A minibinder for a DUF1269 domain-containing protein

A lone tryptophan, set in a loop, was the most distinctive residue of the site on this target, a DUF1269 domain-containing protein from Streptomycetaceae. Beside it lay a largely hydrophobic surface of strands and helices. Every structure and outcome here was computed, and none was measured in an assay.

The target sequence: MGPVEFIVLAFPEEQLRVQAVEAVMGLRKTGVVRLIDGLVTTKTASGEVLAAEFDEFVELRGLLAGRDVARLIGPEDVREAAELLDRGSCALLLVVEHVWAQDAAVAVRAAGGRIVGSVRIPAERVEVVG

The starting minibinder, 73 residues long: GISEERRRLLEERLRILEEQEEKLLELQKEFKEEFKKSGSVSEEDVVSVFSSFTIRFIFLEFSMVRVKEELSQ

In silico complex, binder last:
């Protein structure tokens, strides 16, 4: 029941999409976030916008096995993210729960960190469908 | 295939990235402990800090995935 955040991360080439999704699977090492929903959107060289859910990546299907999650990222989110993308690039769209944050809070200035495209979603607006 | 020299450079880069990941995770643990001692920080501040960690972690993992893929060629 921690805060839910919508994160958009852009990558400069569309062929990086599989590697970017694979990198997300490493989030389990942190122990502070839970991935609720995720997809990758691509803006092709011709300007076409494509979206793919994480479970559509054949290479990652065995790693994504588990219960269904509420689809919280919709067409409007994909369109908004695509407006930030150059042609020939891709973006990860992630909805994460900060499972650790509800227990305590620490005010520490982020050193060297830069957040791009982060938006928090109140937990009462998130429904996880099993 | 990659050259032997390129392979050695990538292997060294991977070691560096793995060390950086270990340090990032350790720093995260330190923030968790400091938070437990404080007791007066806001949920928003905690989220902001750990969002920054999450983003840095994703890019670090992304870098490692790319290096490992090139090494497998």
């Amino acid at each position: 029941m921690g805060p839910v955040e919508f994160i958009v991360l852009a990558f400069p080439e569309e062929q990086l999409r599989v590697q970017a999704v694979e990198a997300v699977m490493g989030l389990r090492k942190t122990g502070v976030v839970r991935l609720i929903d995720g997809l990758v959107t691509t803006k092709t060289a011709s300007g076409e916008v494509l979206a793919a859910e994480f479970d559509e990546f054949v290479e990652l299907r065995g790693l994504l096995a588990g219960r269904d999650v509420a689809r919280l990222i919709g067409p409007e989110d994909v369109r908004e993210a695509a407006e930030l993308l150059d042609r020939g690039s891709c973006a990860l769209l992630l909805v994460v729960e900060h499972v650790w944050a509800q227990d305590a809070a620490v005010a520490v200035r982020a050193a060297g960190g830069r957040i791009v495209g982060s938006v928090r979603i109140p937990a009462e607006r998130v429904e996880v469908v099993g | 295939g990659i050259s032997e020299e390129r392979r050695r450079l990538l292997e060294e880069r991977l070691r560096i990235l793995e060390e950086q990941e270990e340090k990032l995770l350790e720093l995260q643990k330190e923030f968790k402990e400091e938070f437990k001692k404080s007791g007066s920080v806001s949920e928003e501040d905690v989220v902001s800090v750990f969002s920054s960690f999450t983003i840095r972690f994703i890019f670090l993992e992304f870098s490692m995935v790319r290096v490992k893929e090139e090494l497998s060629q």

The binder laid its second helix across the site, while its first reached target Val32 and Trp100. Each trial mutated the best binder so far, which I call the baseline.

Trial 1 put asparagine in place of Lys32, which had leaned on target Trp100, and leucine in place of Phe57, which had touched target Leu27 and Thr30. Predicted binding improved, and both mutations entered the baseline. The pose shifted, with Asn32 hydrogen-bonding to the Trp100 backbone and Leu57 staying against Leu27. An amide suits exposed backbone and leucine suits an aliphatic neighbour, but neither mutation could be credited alone.

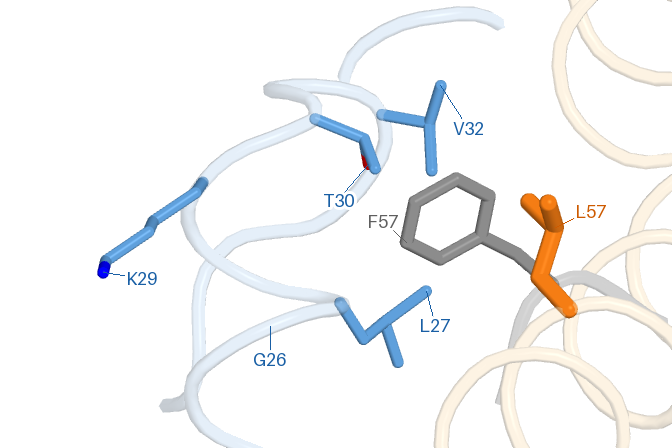
Leucine (orange) in place of Phe57 (gray), with target residues including Leu27, Thr30 and Val32 in blue. Each close-up shows one of several predicted models, with close polar atoms joined by dashes; the text counts only contacts that most of the models share.

Trial 2 put methionine in place of Arg66, which had hydrogen-bonded to target Gln19 from late in the second helix. This was expected to weaken the complex greatly, and the baseline stood. No reliable pose emerged, so I could only suspect that the position needed arginine's charge or hydrogen-bond donors.

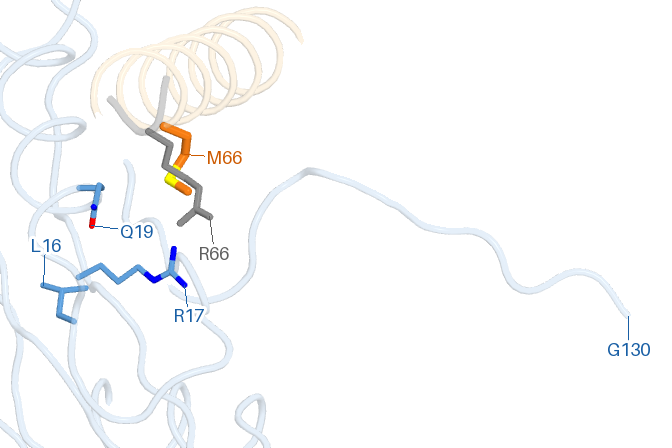
Methionine in place of Arg66, with target Leu16, Arg17 and Gln19.

Trial 3 put phenylalanine in place of Val47, a second-helix residue resting on target Pro3. I'd call it a predicted loser for binding, and valine stayed. The ring kept Pro3 and also reached target Glu5 and Arg120. Extra contact was no help, perhaps because it pressed a greasy ring against charged groups that prefer water.

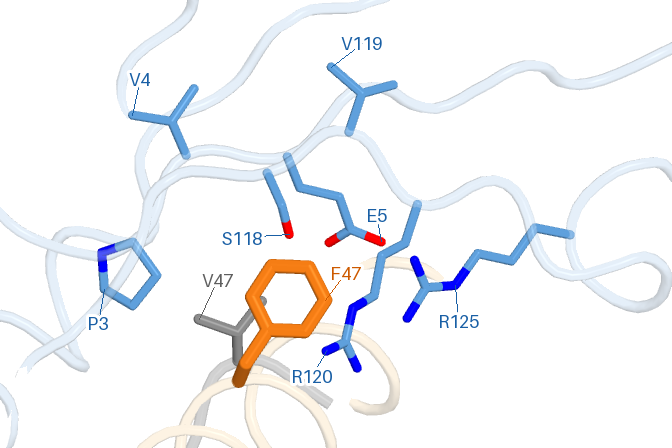
Phenylalanine in place of Val47, with target Pro3, Glu5 and Arg120.

Trial 4 put arginine in place of Glu43, which had touched target Pro3, and glycine in place of Phe59, which had covered target Leu9 and Val129. Think of this second-helix pair as a severe downgrade to predicted binding; neither was kept. The binder could not be placed with confidence. Glycine removes hydrophobic bulk and loosens helices, though the charge reversal may also have contributed.

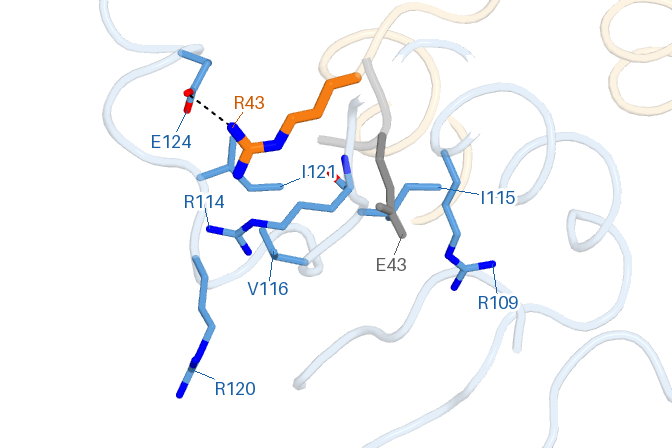
Arginine in place of Glu43, with target Arg109, Arg114 and Arg120.

Trial 5 put isoleucine in place of Val46, which had only grazed target Ala101, Ala104 and Val108 from early in the second helix. Modelled binding improved, and the mutation was carried forward. Ile46 settled against Ala104 and Val108, suggesting that its extra carbon closed a small gap against this nonpolar face of a target helix.

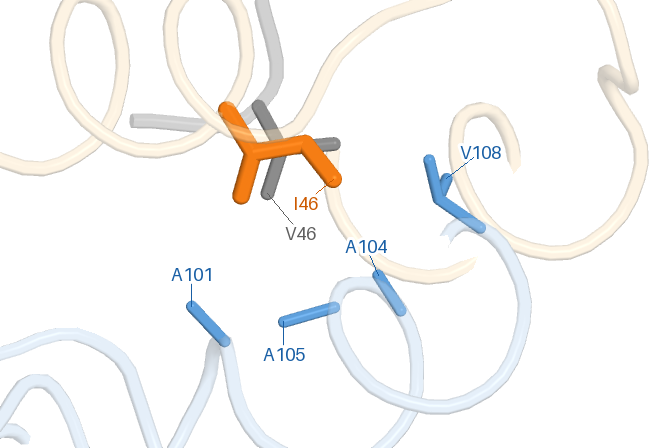
Isoleucine in place of Val46, with target Ala101, Ala104 and Val108.

Trial 6 put glutamate in place of neighbouring Asp45, which had no lasting contact with the target. The complex was expected to be about as stable as before, so the baseline stood. Glu45 found no partner either, and the same charge on a longer arm presumably mattered little.

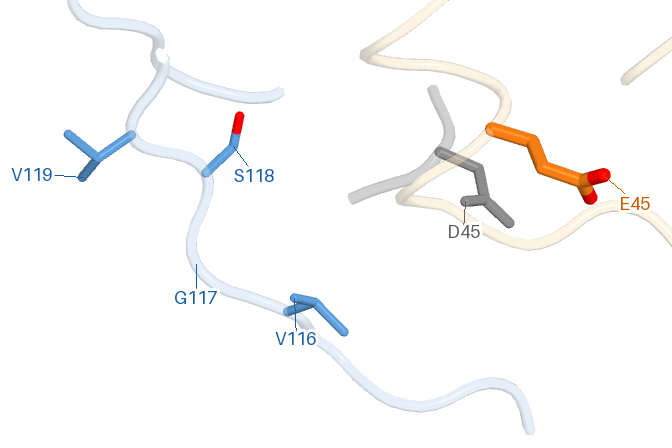
Glutamate in place of Asp45, with target Val116, Ser118 and Val119.

Trial 7 put isoleucine in place of Val41, a loop residue that had brushed target Val108. I'd call it neutral for predicted binding, and it was not retained. Ile41 lay against target Val119, but a contact made from a loop may have been too peripheral to count.

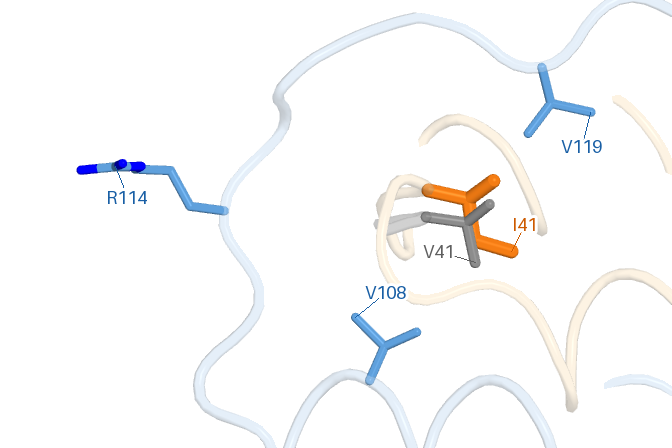
Isoleucine in place of Val41, with target Val108, Arg114 and Val119.

Trial 8 put lysine in place of Val65, which had sat against Gln19 and Glu22 on a target helix. This amounted to a large downgrade in computed binding and was discarded. Lys65 still touched Glu22 but formed no salt bridge and lost Gln19, while binder Glu61 left target Gly26. A long, charged side chain may have fitted poorly between the helices, although the contacts hardly explained so large a penalty.

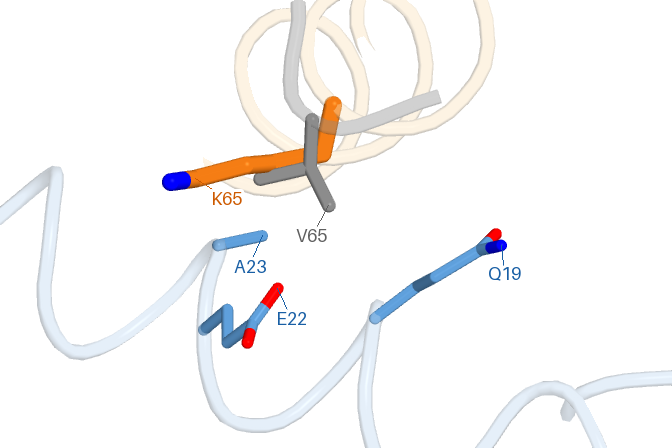
Lysine in place of Val65, with target Gln19, Glu22 and Ala23.

Trial 9 put valine in place of Gln28, which had touched target Trp100, and tyrosine in place of Phe62, which had nestled among target Phe11, Leu16, Gln19 and Ala20. Predicted binding was impaired, and the baseline held. Val28 kept Trp100, while Tyr62 exchanged Leu16 for target Val126. A hydroxyl may have been unwelcome in those mostly nonpolar surroundings, but valine, a modest helix former, could equally have been responsible.

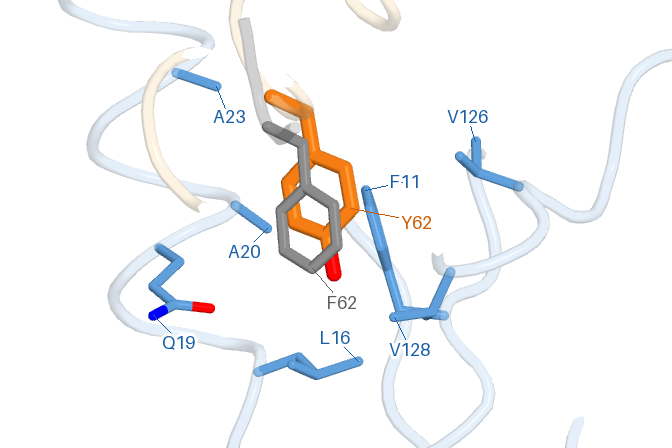
Tyrosine in place of Phe62, with target Phe11, Leu16, Gln19, Ala20 and Val126.

Trial 10 put tryptophan in place of Phe50, which had lain against target His98, Trp100 and Ala101. The mutation was expected to weaken the complex sharply, so phenylalanine stayed. There was no trustworthy pose to inspect. My guess was that the larger indole overfilled the space beside the target's loop.

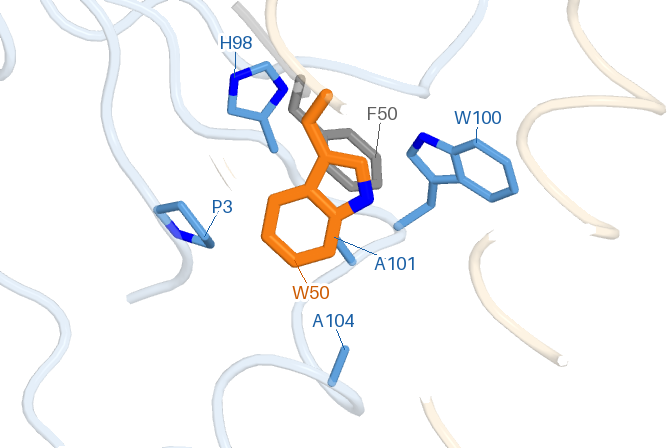
Tryptophan in place of Phe50, with target His98, Trp100 and Ala101.

Trial 11 put glycine in place of Gln28, still resting on target Trp100 from the first helix. I'd call it a predicted winner, and it joined the baseline. Gly28 scarcely met the tryptophan, but the pose shifted, bringing binder Leu24 and Asn32 against Trp100 and binder Leu25 onto target Val32. Asn32 gave up its hydrogen bond to the Trp100 backbone. Removing a side chain probably let the helix settle more snugly, outweighing glycine's usual cost to a helix.

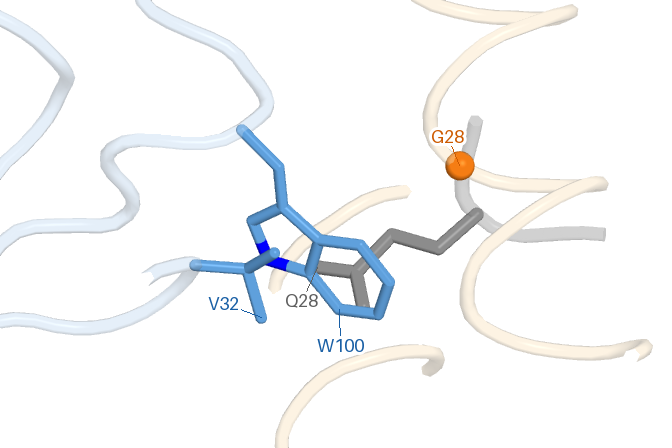
Glycine in place of Gln28, with target Val32 and Trp100.

Trial 12 put arginine in place of Glu44, a second-helix residue without a regular target partner. Think of it as neutral for modelled binding; the baseline was unchanged. Arg44 also stayed free, which probably explained why reversing the charge was tolerated. Elsewhere, binder Phe62 gained target Leu9, and binder Glu69 let go of target Gln19.

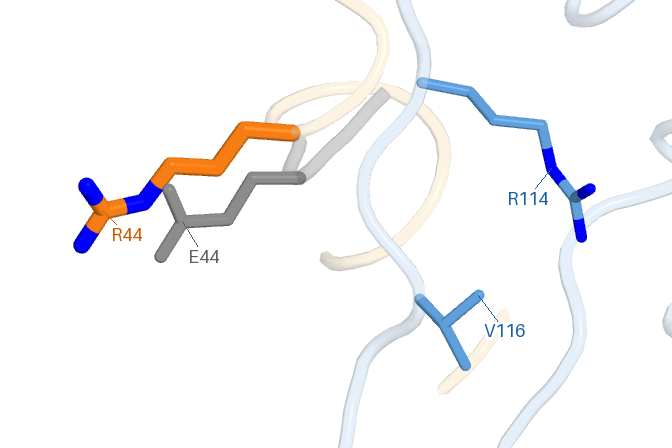
Arginine in place of Glu44, with target Arg114 and Val116.

Trial 13 put proline in place of Asn32, which by then touched target Trp100 and Ala101 and hydrogen-bonded to the backbone of target Ala104. Computed binding was impaired, and asparagine stayed. The pose moved, leaving Pro32 against target Asp103 and taking binder Leu25 off Trp100. Proline cannot donate a hydrogen bond, and it may also have bent the first helix.

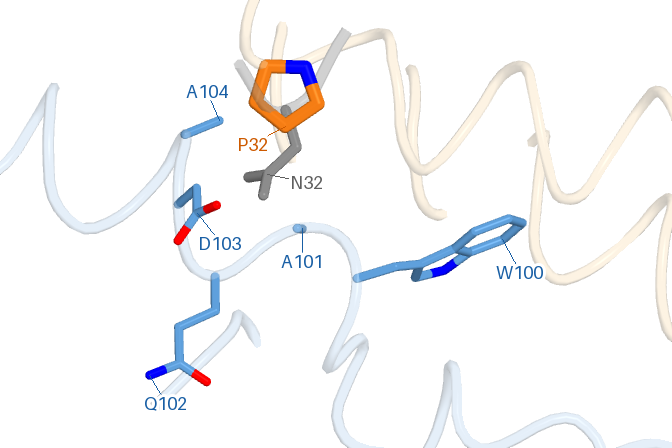
Proline in place of Asn32, with target Trp100, Ala101, Asp103 and Ala104.

Trial 14 put lysine in place of Ile46, which had touched target Ala104 and Val108, and glycine in place of Phe62, which had covered target Phe11, Ala20 and Ala23. Together they were expected to weaken the complex drastically, and both were dropped. No convincing pose remained. Adding charge at one hydrophobic patch and stripping the ring from another could each have done the damage.

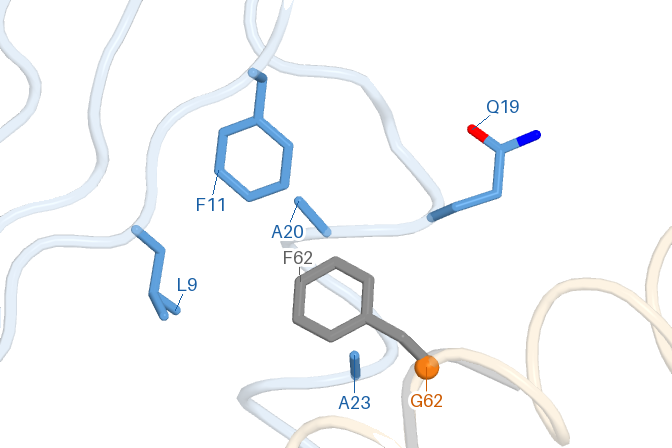
Glycine in place of Phe62, laid onto the earlier design's pose, with target Phe11, Ala20 and Ala23.

Trial 15 put threonine in place of Ser51, which had hydrogen-bonded to Glu5 on a target strand. I'd call it a loser for predicted binding, and serine remained. Thr51 kept the bond and added packing against Glu5, so the contacts offered no clear explanation. Possibly the branched side chain sat less comfortably in the helix.

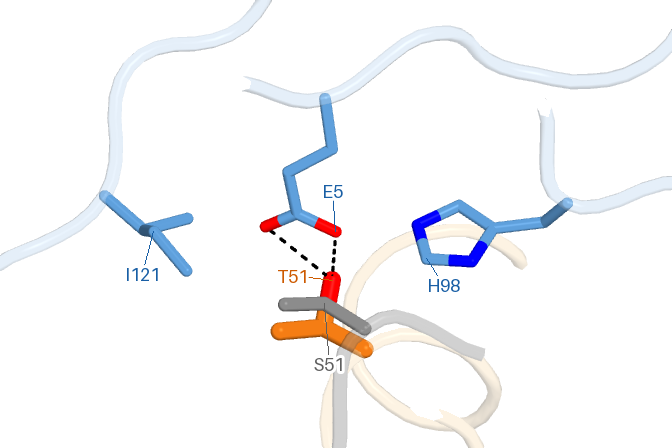
Threonine in place of Ser51, with target Glu5, His98 and Ile121.

Trial 16 put alanine in place of Val65, then touching target Gln19, Glu22 and Ala23. Think of it as a neutral mutation for predicted binding; the baseline kept valine. Ala65 reached only Gln19, while binder Glu43 and Val47 picked up target Val116 and Val119, respectively. This suggested that lysine's earlier penalty came from its length or charge more than from lost valine contacts.

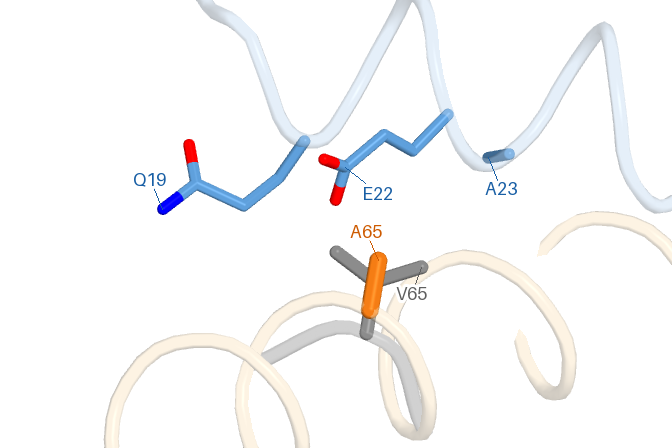
Alanine in place of Val65, with target Gln19, Glu22 and Ala23.

Trial 17 put phenylalanine in place of Ile58, which had touched target Leu9 and Leu27, and lysine in place of Glu69, which had hydrogen-bonded to target Gln19. Predicted binding improved, and both were kept. Phe58 reached between the target's strands and helix to meet Leu9, Phe11, Ala20, Ala23, Val24 and Leu92, while Lys69 only skimmed Gln19. Filling that hydrophobic pocket seemed a plausible cause, but the mutations were never tested separately.

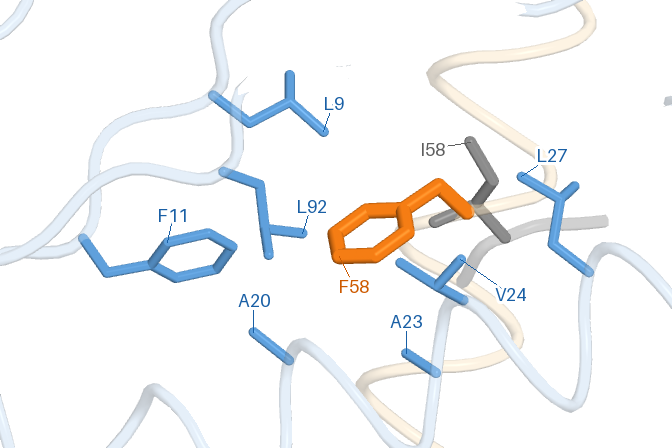
Phenylalanine in place of Ile58, with target Leu9, Phe11, Ala20, Ala23, Val24 and Leu92.

That design was the best overall, with a confidently modelled interface and far better predicted binding than the start. It carried Gly28, Asn32, Ile46, Leu57, Phe58 and Lys69.

The final sequence: GISEERRRLLEERLRILEEQEEKLLELGKEFNEEFKKSGSVSEEDIVSVFSSFTIRLFFLEFSMVRVKKELSQ

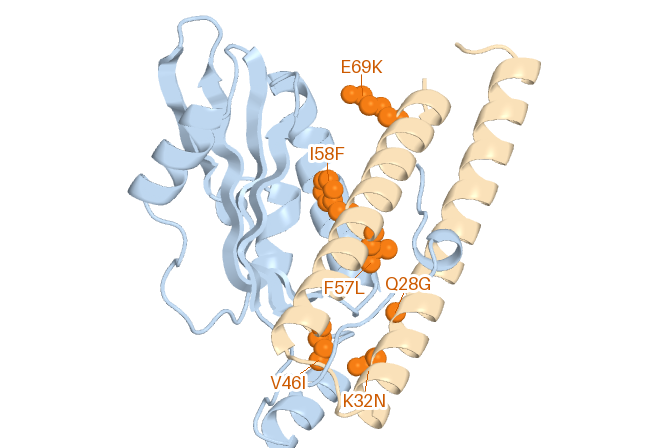
The whole final complex, with the target pale blue, the binder pale orange and side chains that differ from the start as orange spheres.

The predictions favored a second helix with a closely fitted hydrophobic face. That meant phenylalanines at binder positions 58, 59 and 62 around target Phe11, leucine at 57 against target Leu27, and isoleucine at 46 against target Ala104 and Val108, though of these only Ile46 was tested alone. Around target Trp100, they favored phenylalanine at 50, asparagine at 32, and glycine at 28, which apparently made room for binder Leu24 and Leu25. Smaller side chains suited other positions: valine at 47, serine at 51 bonding to target Glu5, and valine or alanine at 65. Arginine was preferred to methionine at 66, while the mutations tried at 41, 44 and 45 made little difference.

The predictions disfavored extra bulk at 47, 50 and 51, lysine at 65 and proline at 32, along with the paired mutations that replaced Phe59 or Phe62. New contacts alone were a poor guide, since a larger side chain seemed to help predicted binding only where the target offered nonpolar space to fill.